Mutating a minibinder against ribonuclease VapC

A phenylalanine near the end of a target helix, with a leucine one turn before it, marked a hydrophobic spot in a site otherwise rich in acidic and polar residues. The target was ribonuclease VapC from an uncultured Sulfurovum species, and the binder was a helical minibinder of 78 residues. Every structure and binding effect described here was computed rather than measured.

Target sequence: MIYLDTNVLIYATLSSVDTASQQEKAIEILKELIDNDELLLSNLNLLEYTFVMNKAQEDSNKIENALELFQTFVQDETKGFNLDLMKMLNNDYAYKNSFDLYHVAFAKHNQCQKIFTFDKGFKKFIDICEIEIDIL

Starting binder sequence: RRRLLRFRSAEERREFRRALREASRIESIEALRRFFNREARYFNRRFGQDYDRLFNFAYNFYRNWLQIERFRRRRRRQ

Structure prediction before any mutation:
Amino acid sequence: MIYLDTNVLIYATLSSVDTASQQEKAIEILKELIDNDELLLSNLNLLEYTFVMNKAQEDSNKIENALELFQTFVQDETKGFNLDLMKMLNNDYAYKNSFDLYHVAFAKHNQCQKIFTFDKGFKKFIDICEIEIDIL
Amino acid sequence: RRRLLRFRSAEERREFRRALREASRIESIEALRRFFNREARYFNRRFGQDYDRLFNFAYNFYRNWLQIERFRRRRRRQ
């Protein structure tokens, strides 16, 4: 399974982006993972997507339809995730990266091979997990 | 208030994922529209909810990808 940071979902569906190449790349990844049955998402993806797209003033119908599509790839948190999350948060002394560390903990808990993200800030997590982090 | 569509079973979720996988191989915008319209009717009949809006969004997503790919191919050949 391959996990997506929420910004990949946002770029794939945002009405206007500064560069078409970022949106093309996000769509390509999303379709490839769907085609291969490798896509994993979390409930945090749904929450972050809703918040960001609403703040960007995207159409409410579009947001609703995107959530309905994305939910089919969401797994619920399973037994032991709370412990894995707490272990991951112990690496965040200033508590500045808690949502990003949720994504890393969730991907690790589900034994994901890779995380895709546009956020270069994910580089700091390479040394605290065994998951390949692919920065787009 | 709008009600979000919820998949009621693992079967519904697998069938929707199957539809998206099959759609990824369609290269005609017209065939893509017909495919998603057929899938929406199948889902509505089988699972007893209104899936028309969900499949219309999926169509718009896949159509936009096909349009981008067509423009890239045409530019590279020139």

In the starting model, the binder's N-terminal loop ran along target Glu64, Glu68 and Gln71. Its first helix laid Phe16 and Leu20 against target Leu69, with Leu20 also reaching Phe73. Its third helix stretched from target Asn61 and Asn65 across to Lys31, Ile27 and Glu24. All mutations were in the binder, and each variant was built on, and compared with, the best design so far.

The binder carrying Leu5Phe/Arg72Glu showed essentially no change in predicted affinity. Phe5 kept the backbone hydrogen bond to target Gln71 but lost the leucine's contacts with Glu68. Binder Arg72 had formed a salt bridge with target Glu24, whereas the new glutamate touched target Ala20 and sat near Glu24's like charge. Binder Arg76 took over the bridge, which may have offset the reversal. The starting design was kept.

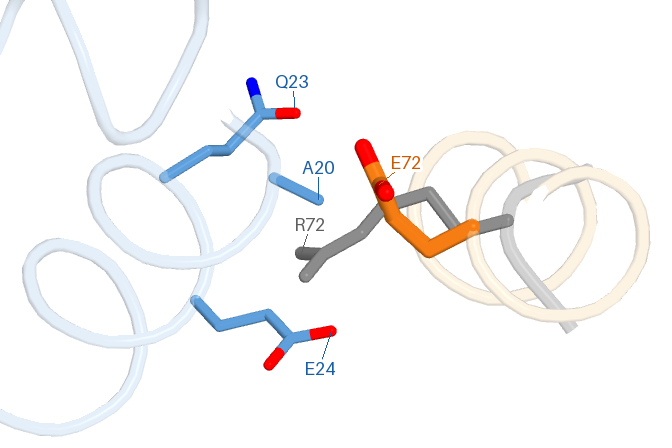
Arg72Glu near target Ala20, Gln23 and Glu24, with the old binder laid onto the new pose; in the close-ups, old side chains are gray, new ones orange and target residues blue. In every panel, a dashed line is a polar contact in that particular model; a bond that most other predictions lack is treated as absent in the text.

Arg13Phe appeared strongly detrimental to predicted binding. The arginine, in the first helix, had donated hydrogen bonds to the backbone of target Gln71, Thr72 and Val74. A phenyl ring cannot do that and may have fitted poorly at this polar helix end. The variant could not be placed reliably on the target and was dropped.

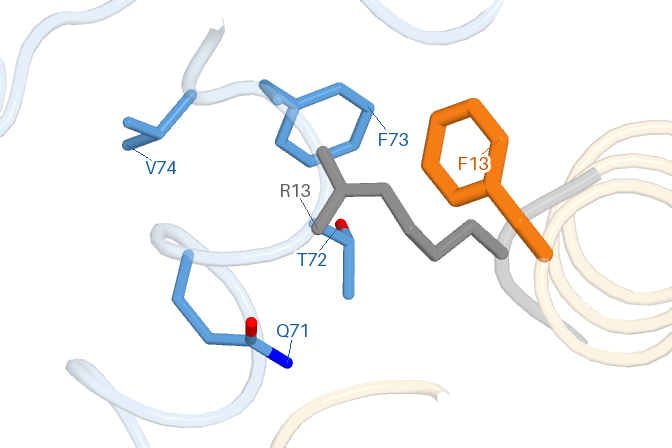
Arg13Phe with target Gln71, Thr72, Phe73 and Val74.

The Arg17Tyr/Arg72Val variant lost a great deal of predicted affinity. Binder Arg17 had hydrogen-bonded to the backbone of target Thr72 and lain against Phe73, while binder Arg72 had paired with target Glu24. Both flexible, positive side chains were gone, but without a dependable model of the complex, neither mutation could be singled out. Both were discarded.

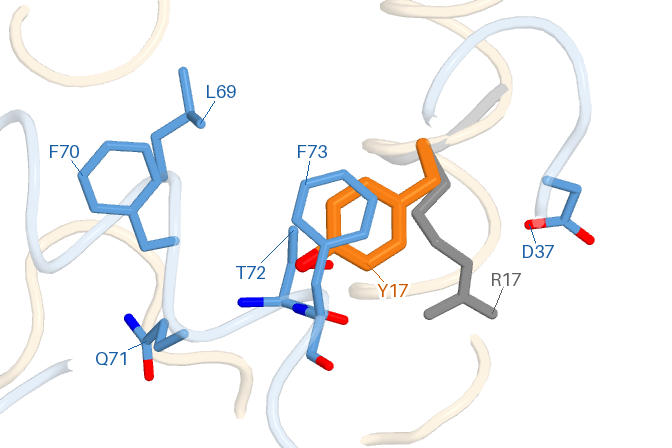
Arg17Tyr laid onto the earlier design's pose, with target Asp37 and Leu69 through Phe73.

The computed outcome of Arg53Ser/Ile68Lys was no real change in engagement of the target. In the third helix, Ser53 gave up the arginine's hydrogen bond to target Asn61 and only grazed Asn65. Binder Lys68 stayed against target Glu24 but lost the isoleucine's hydrophobic contact with Ile27. Neither lost contact seemed essential, although a new salt bridge from binder Arg6 to target Glu68 may have compensated. The starting design stayed.

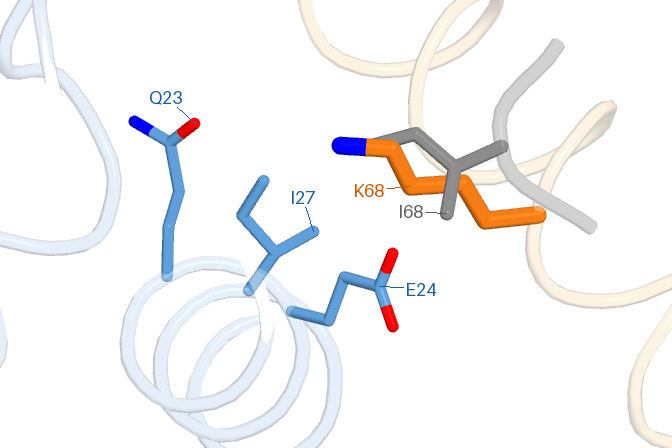
Ile68Lys with target Gln23, Glu24 and Ile27.

For the Arg53Tyr variant, the interface was predicted to bind far worse. The hydrogen bond from binder Arg53 to target Asn61 gave way to a model too uncertain to read. Since serine had been tolerated without that bond, the likelier problem was a bulky, rigid ring close to the target helix. The mutation was rejected.

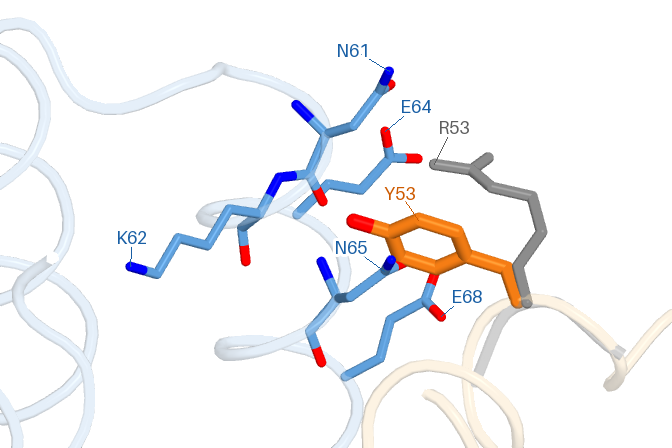
Arg53Tyr laid onto the earlier design's pose, with target Asn61, Lys62, Glu64, Asn65 and Glu68.

Checked in silico, Trp65Tyr looked like a large upgrade. The tryptophan, in the third helix, had rested on target Ile27 and Lys31, and the tyrosine kept both while adding Glu28. Binder Phe61 now reached target Lys31 too, although the first helix lost its polar bonds to target Asp35. A smaller ring with a polar tip plausibly suited this mix of hydrophobic and charged side chains. This became the best design so far.

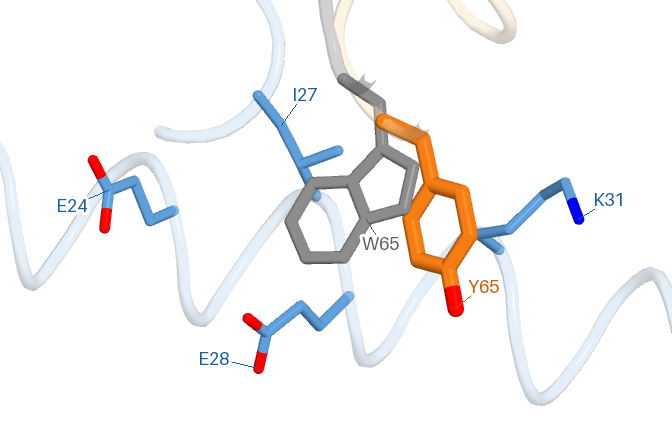
Trp65Tyr with target Glu24, Ile27, Glu28 and Lys31.

The binder carrying Phe57Asp/Glu69Asp showed a large loss of predicted affinity. Binder Phe57 had covered target Asn65, Ala66 and Leu69. The aspartate left Ala66 and Leu69 and lay against Asn65 and the acidic Glu68. Shortening binder Glu69 removed a like-charge approach to target Glu28 and left no lasting contact. A charge on the hydrophobic patch seemed the likelier cause, though the pair did not isolate it. Neither mutation was kept.

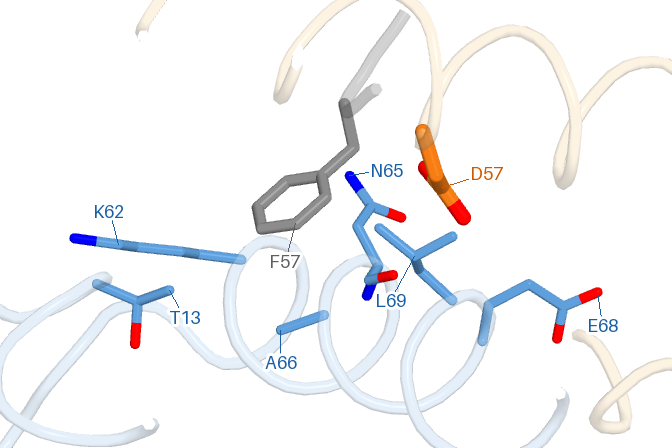
Phe57Asp with target Thr13, Lys62, Asn65, Ala66, Glu68 and Leu69.

Arg53Gly/Leu54Ala appeared beneficial to predicted binding. Binder Arg53 had by then been forming a salt bridge with target Glu64, and the glycine instead made a backbone hydrogen bond to target Asn65. Ala54 still touched target Glu68 but no longer reached Leu69, as the leucine had. Smaller residues may have let the third helix settle closer, though their separate contributions were unknown. Both were carried forward with Trp65Tyr.

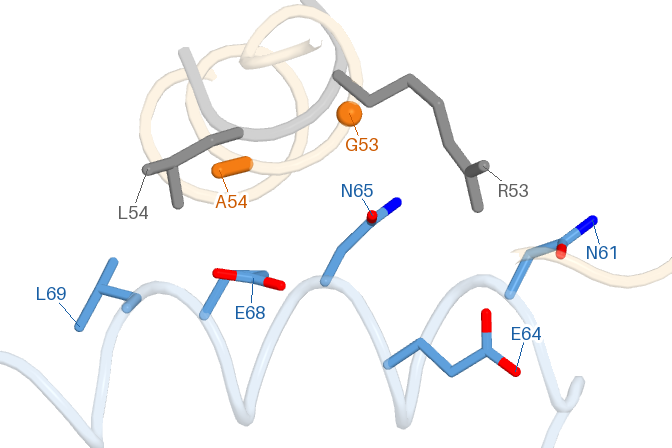
Arg53Gly/Leu54Ala with target Asn61, Glu64, Asn65, Glu68 and Leu69.

The Phe61His/Ile68Phe variant lost much of its predicted affinity. Binder Phe61 had sat against target Ile27, Leu30 and Lys31, and binder Ile68 against target Glu24 and Ile27. The first mutation put a polar ring on a largely hydrophobic surface, and the second added bulk nearby. Either could have been responsible, as no trustworthy placement emerged. The variant was set aside.

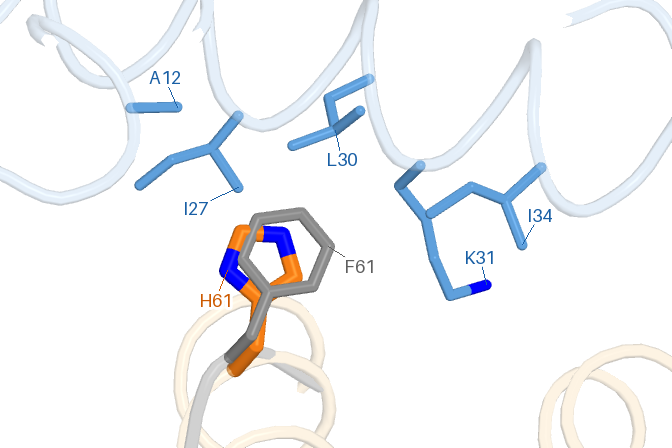
Phe61His laid onto the earlier design's pose, with target Ala12, Ile27, Leu30, Lys31 and Ile34.

The computed outcome of Arg6Tyr/Arg13Met was a loss in binding. In the binder's loop, Tyr6 only brushed target Gln71, where the arginine residue had made a backbone hydrogen bond. Met13 touched target Thr72 just as Arg13 did in the best design so far. Binder Arg8 also lost its bonds to target Glu68 and Gln71, so the cost may have come from a rearranged loop. The pair was not retained.

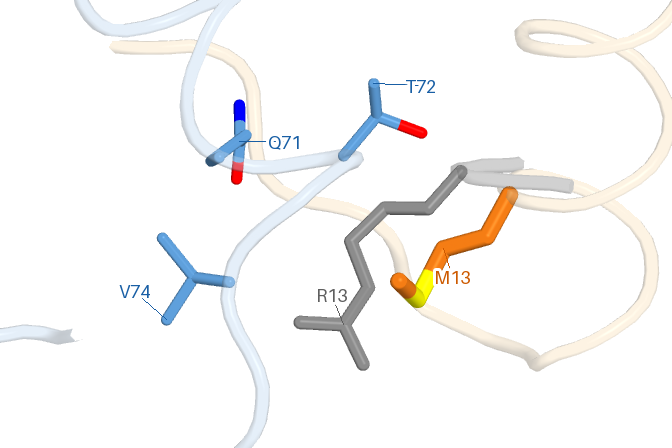
Arg13Met with target Gln71, Thr72 and Val74.

For the Phe61Ser/Arg72Ile variant, the interface was expected to bind much worse. Serine was too small to replace the ring against target Ile27, Leu30 and Lys31, and isoleucine could not keep binder Arg72's salt bridge, by then with target Glu28. The modelled arrangement was unreliable, but the earlier tolerance of glutamate at binder position 72 cast more suspicion on the missing ring. Both mutations were dropped.

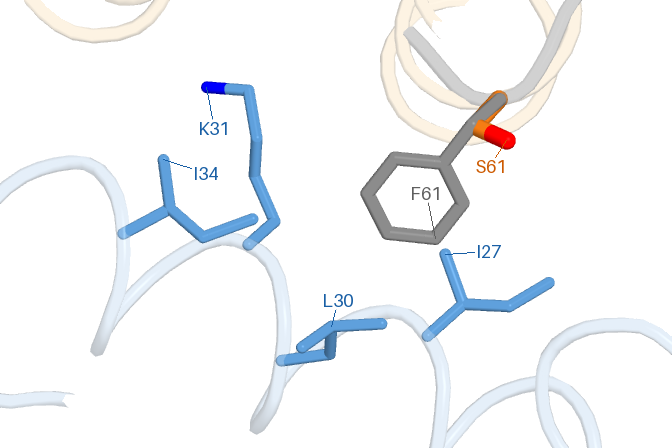
Phe61Ser laid onto the earlier design's pose, with target Ile27, Leu30, Lys31 and Ile34.

Checked in silico, Phe57Asn looked like a large downgrade. The phenylalanine had been contacting target Thr13, Lys62, Asn65, Ala66 and Leu69. The asparagine hydrogen-bonded to target Glu64 and Glu68 instead, keeping only Asn65 of the old partners, and the binder shifted on the target. New polar bonds apparently could not make up for the lost hydrophobic packing. Phe57 stayed.

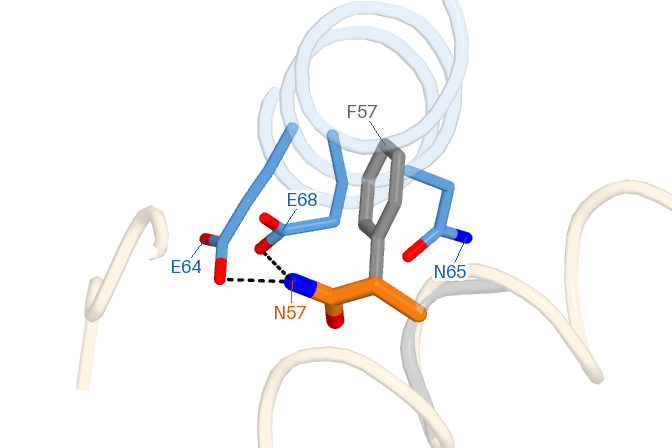
Phe57Asn with target Glu64, Asn65 and Glu68, the old binder laid onto the new pose.

The binder carrying Arg13Glu showed about the same predicted affinity as the best design so far. The arginine had been touching target Thr72, while the glutamate made no persistent contact, and binder Phe7 picked up Thr72. The arginine thus seemed dispensable in this background, suggesting that the earlier phenylalanine had brought a problem of its own. The mutation was not adopted.

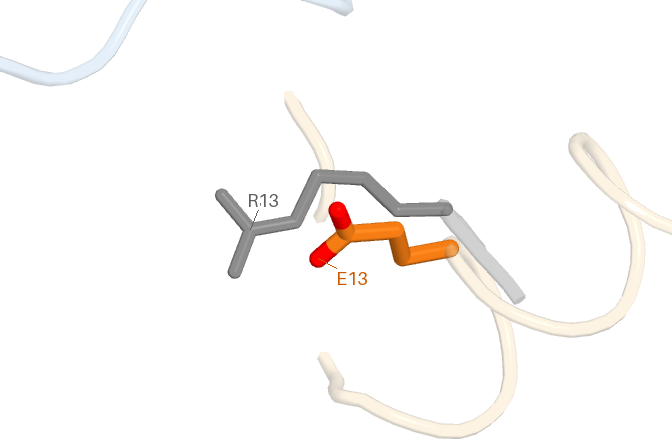
Arg13Glu, with the old binder laid onto the new pose and no target residue close enough to draw.

Arg6Tyr/Phe57Tyr appeared severely detrimental to predicted binding. Binder Tyr6 again lost the backbone bond to target Gln71. Tyr57 remained on target Asn65, Ala66 and Leu69 but lost the phenylalanine's contacts with Thr13 and Lys62. The added hydroxyl may have been hard to accommodate, although Arg6Tyr had appeared in another weakened variant and could have shared the blame. Neither was kept.

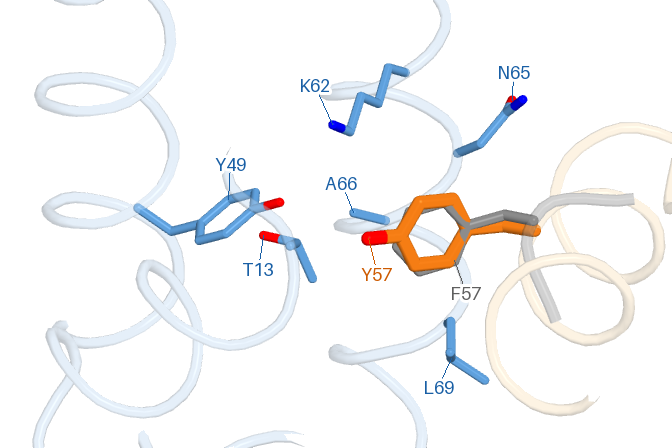
Phe57Tyr with target Thr13, Tyr49, Lys62, Asn65, Ala66 and Leu69.

The Arg17Lys/Phe57Met variant gained predicted affinity. Binder Lys17 stayed against target Thr72 and Phe73, trading the arginine's hydrogen bond to the Thr72 backbone for a salt bridge with target Asp37. Met57 let go of target Lys62 but kept Thr13, Asn65, Ala66 and Leu69, suggesting that a flexible nonpolar chain could stand in for the ring. Binder Arg2 also gained bonds to target Asn61, Glu64 and Asn65. The credit could not be divided, and both mutations were carried forward.

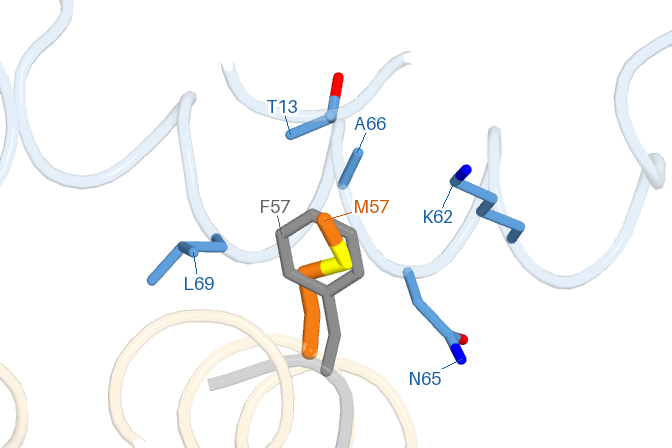
Phe57Met with target Thr13, Lys62, Asn65, Ala66 and Leu69.

The computed outcome of Phe7Leu was a loss in engagement of the target. The ring, in the binder's loop, had lain over target Gln71 and Thr72, whereas the leucine hardly reached Gln71. Binder Arg6 and Arg8 gained polar bonds, but Arg2 lost its bridge to target Glu68 and Leu4 left Glu64 and Glu68. The broader side chain probably helped seat the loop, and Phe7 was retained.

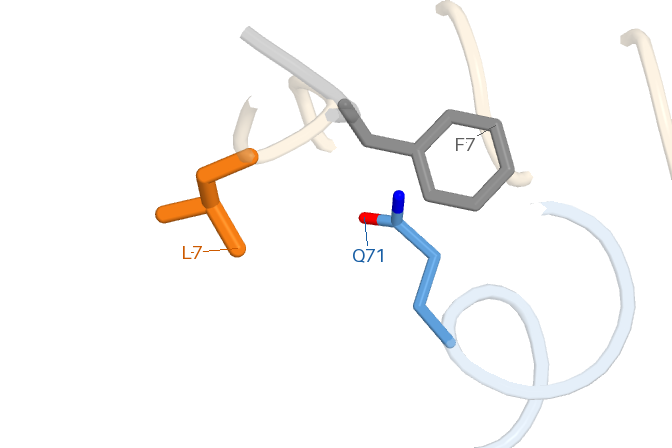
Phe7Leu with target Gln71, the old binder laid onto the new pose.

The best design overall carried Arg17Lys/Arg53Gly/Leu54Ala/Phe57Met/Trp65Tyr. It was predicted to bind far better than the starting design, and its interface was modelled with confidence.

Final binder sequence: RRRLLRFRSAEERREFKRALREASRIESIEALRRFFNREARYFNRRFGQDYDGAFNMAYNFYRNYLQIERFRRRRRRQ

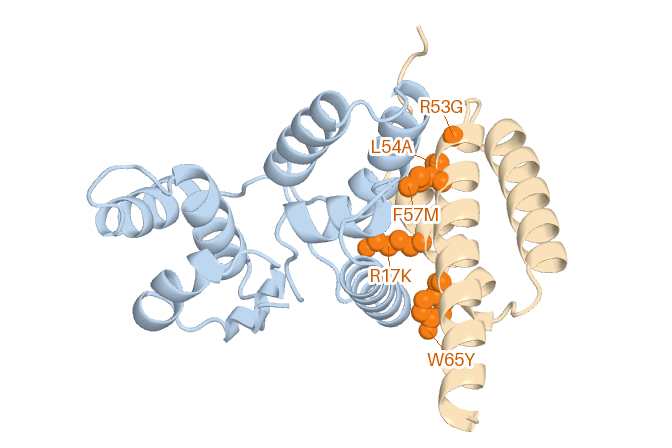
The final complex, with the target pale blue, the binder pale orange and the side chains that differ from the start as orange spheres.

Taken together, the predictions favored hydrophobic cover over two patches of this target. Binder methionine or phenylalanine at position 57 suited target Thr13, Ala66 and Leu69, with binder Phe16 and Leu20, both untested, extending the cover toward target Thr72 and Phe73. Binder Phe61 and Tyr65 covered the patch around target Ile27 and Lys31, and tyrosine in place of tryptophan was the clearest single gain. Around those patches, the predictions favored small residues at binder positions 53 and 54, a ring at position 7 over target Gln71 and Thr72, and a lysine at position 17 within reach of target Asp37, though the lysine and the small residues were tested only in pairs.

The predictions disfavored polar side chains at binder position 57 and aromatic rings at positions 13 and 53. With less certainty, because the mutations came paired, they also disfavored polar replacements for Phe61 and tyrosine at positions 6 and 17. Salt bridges at the rim changed partners readily, and the predictions favored preserving the hydrophobic fit over holding on to any one of them.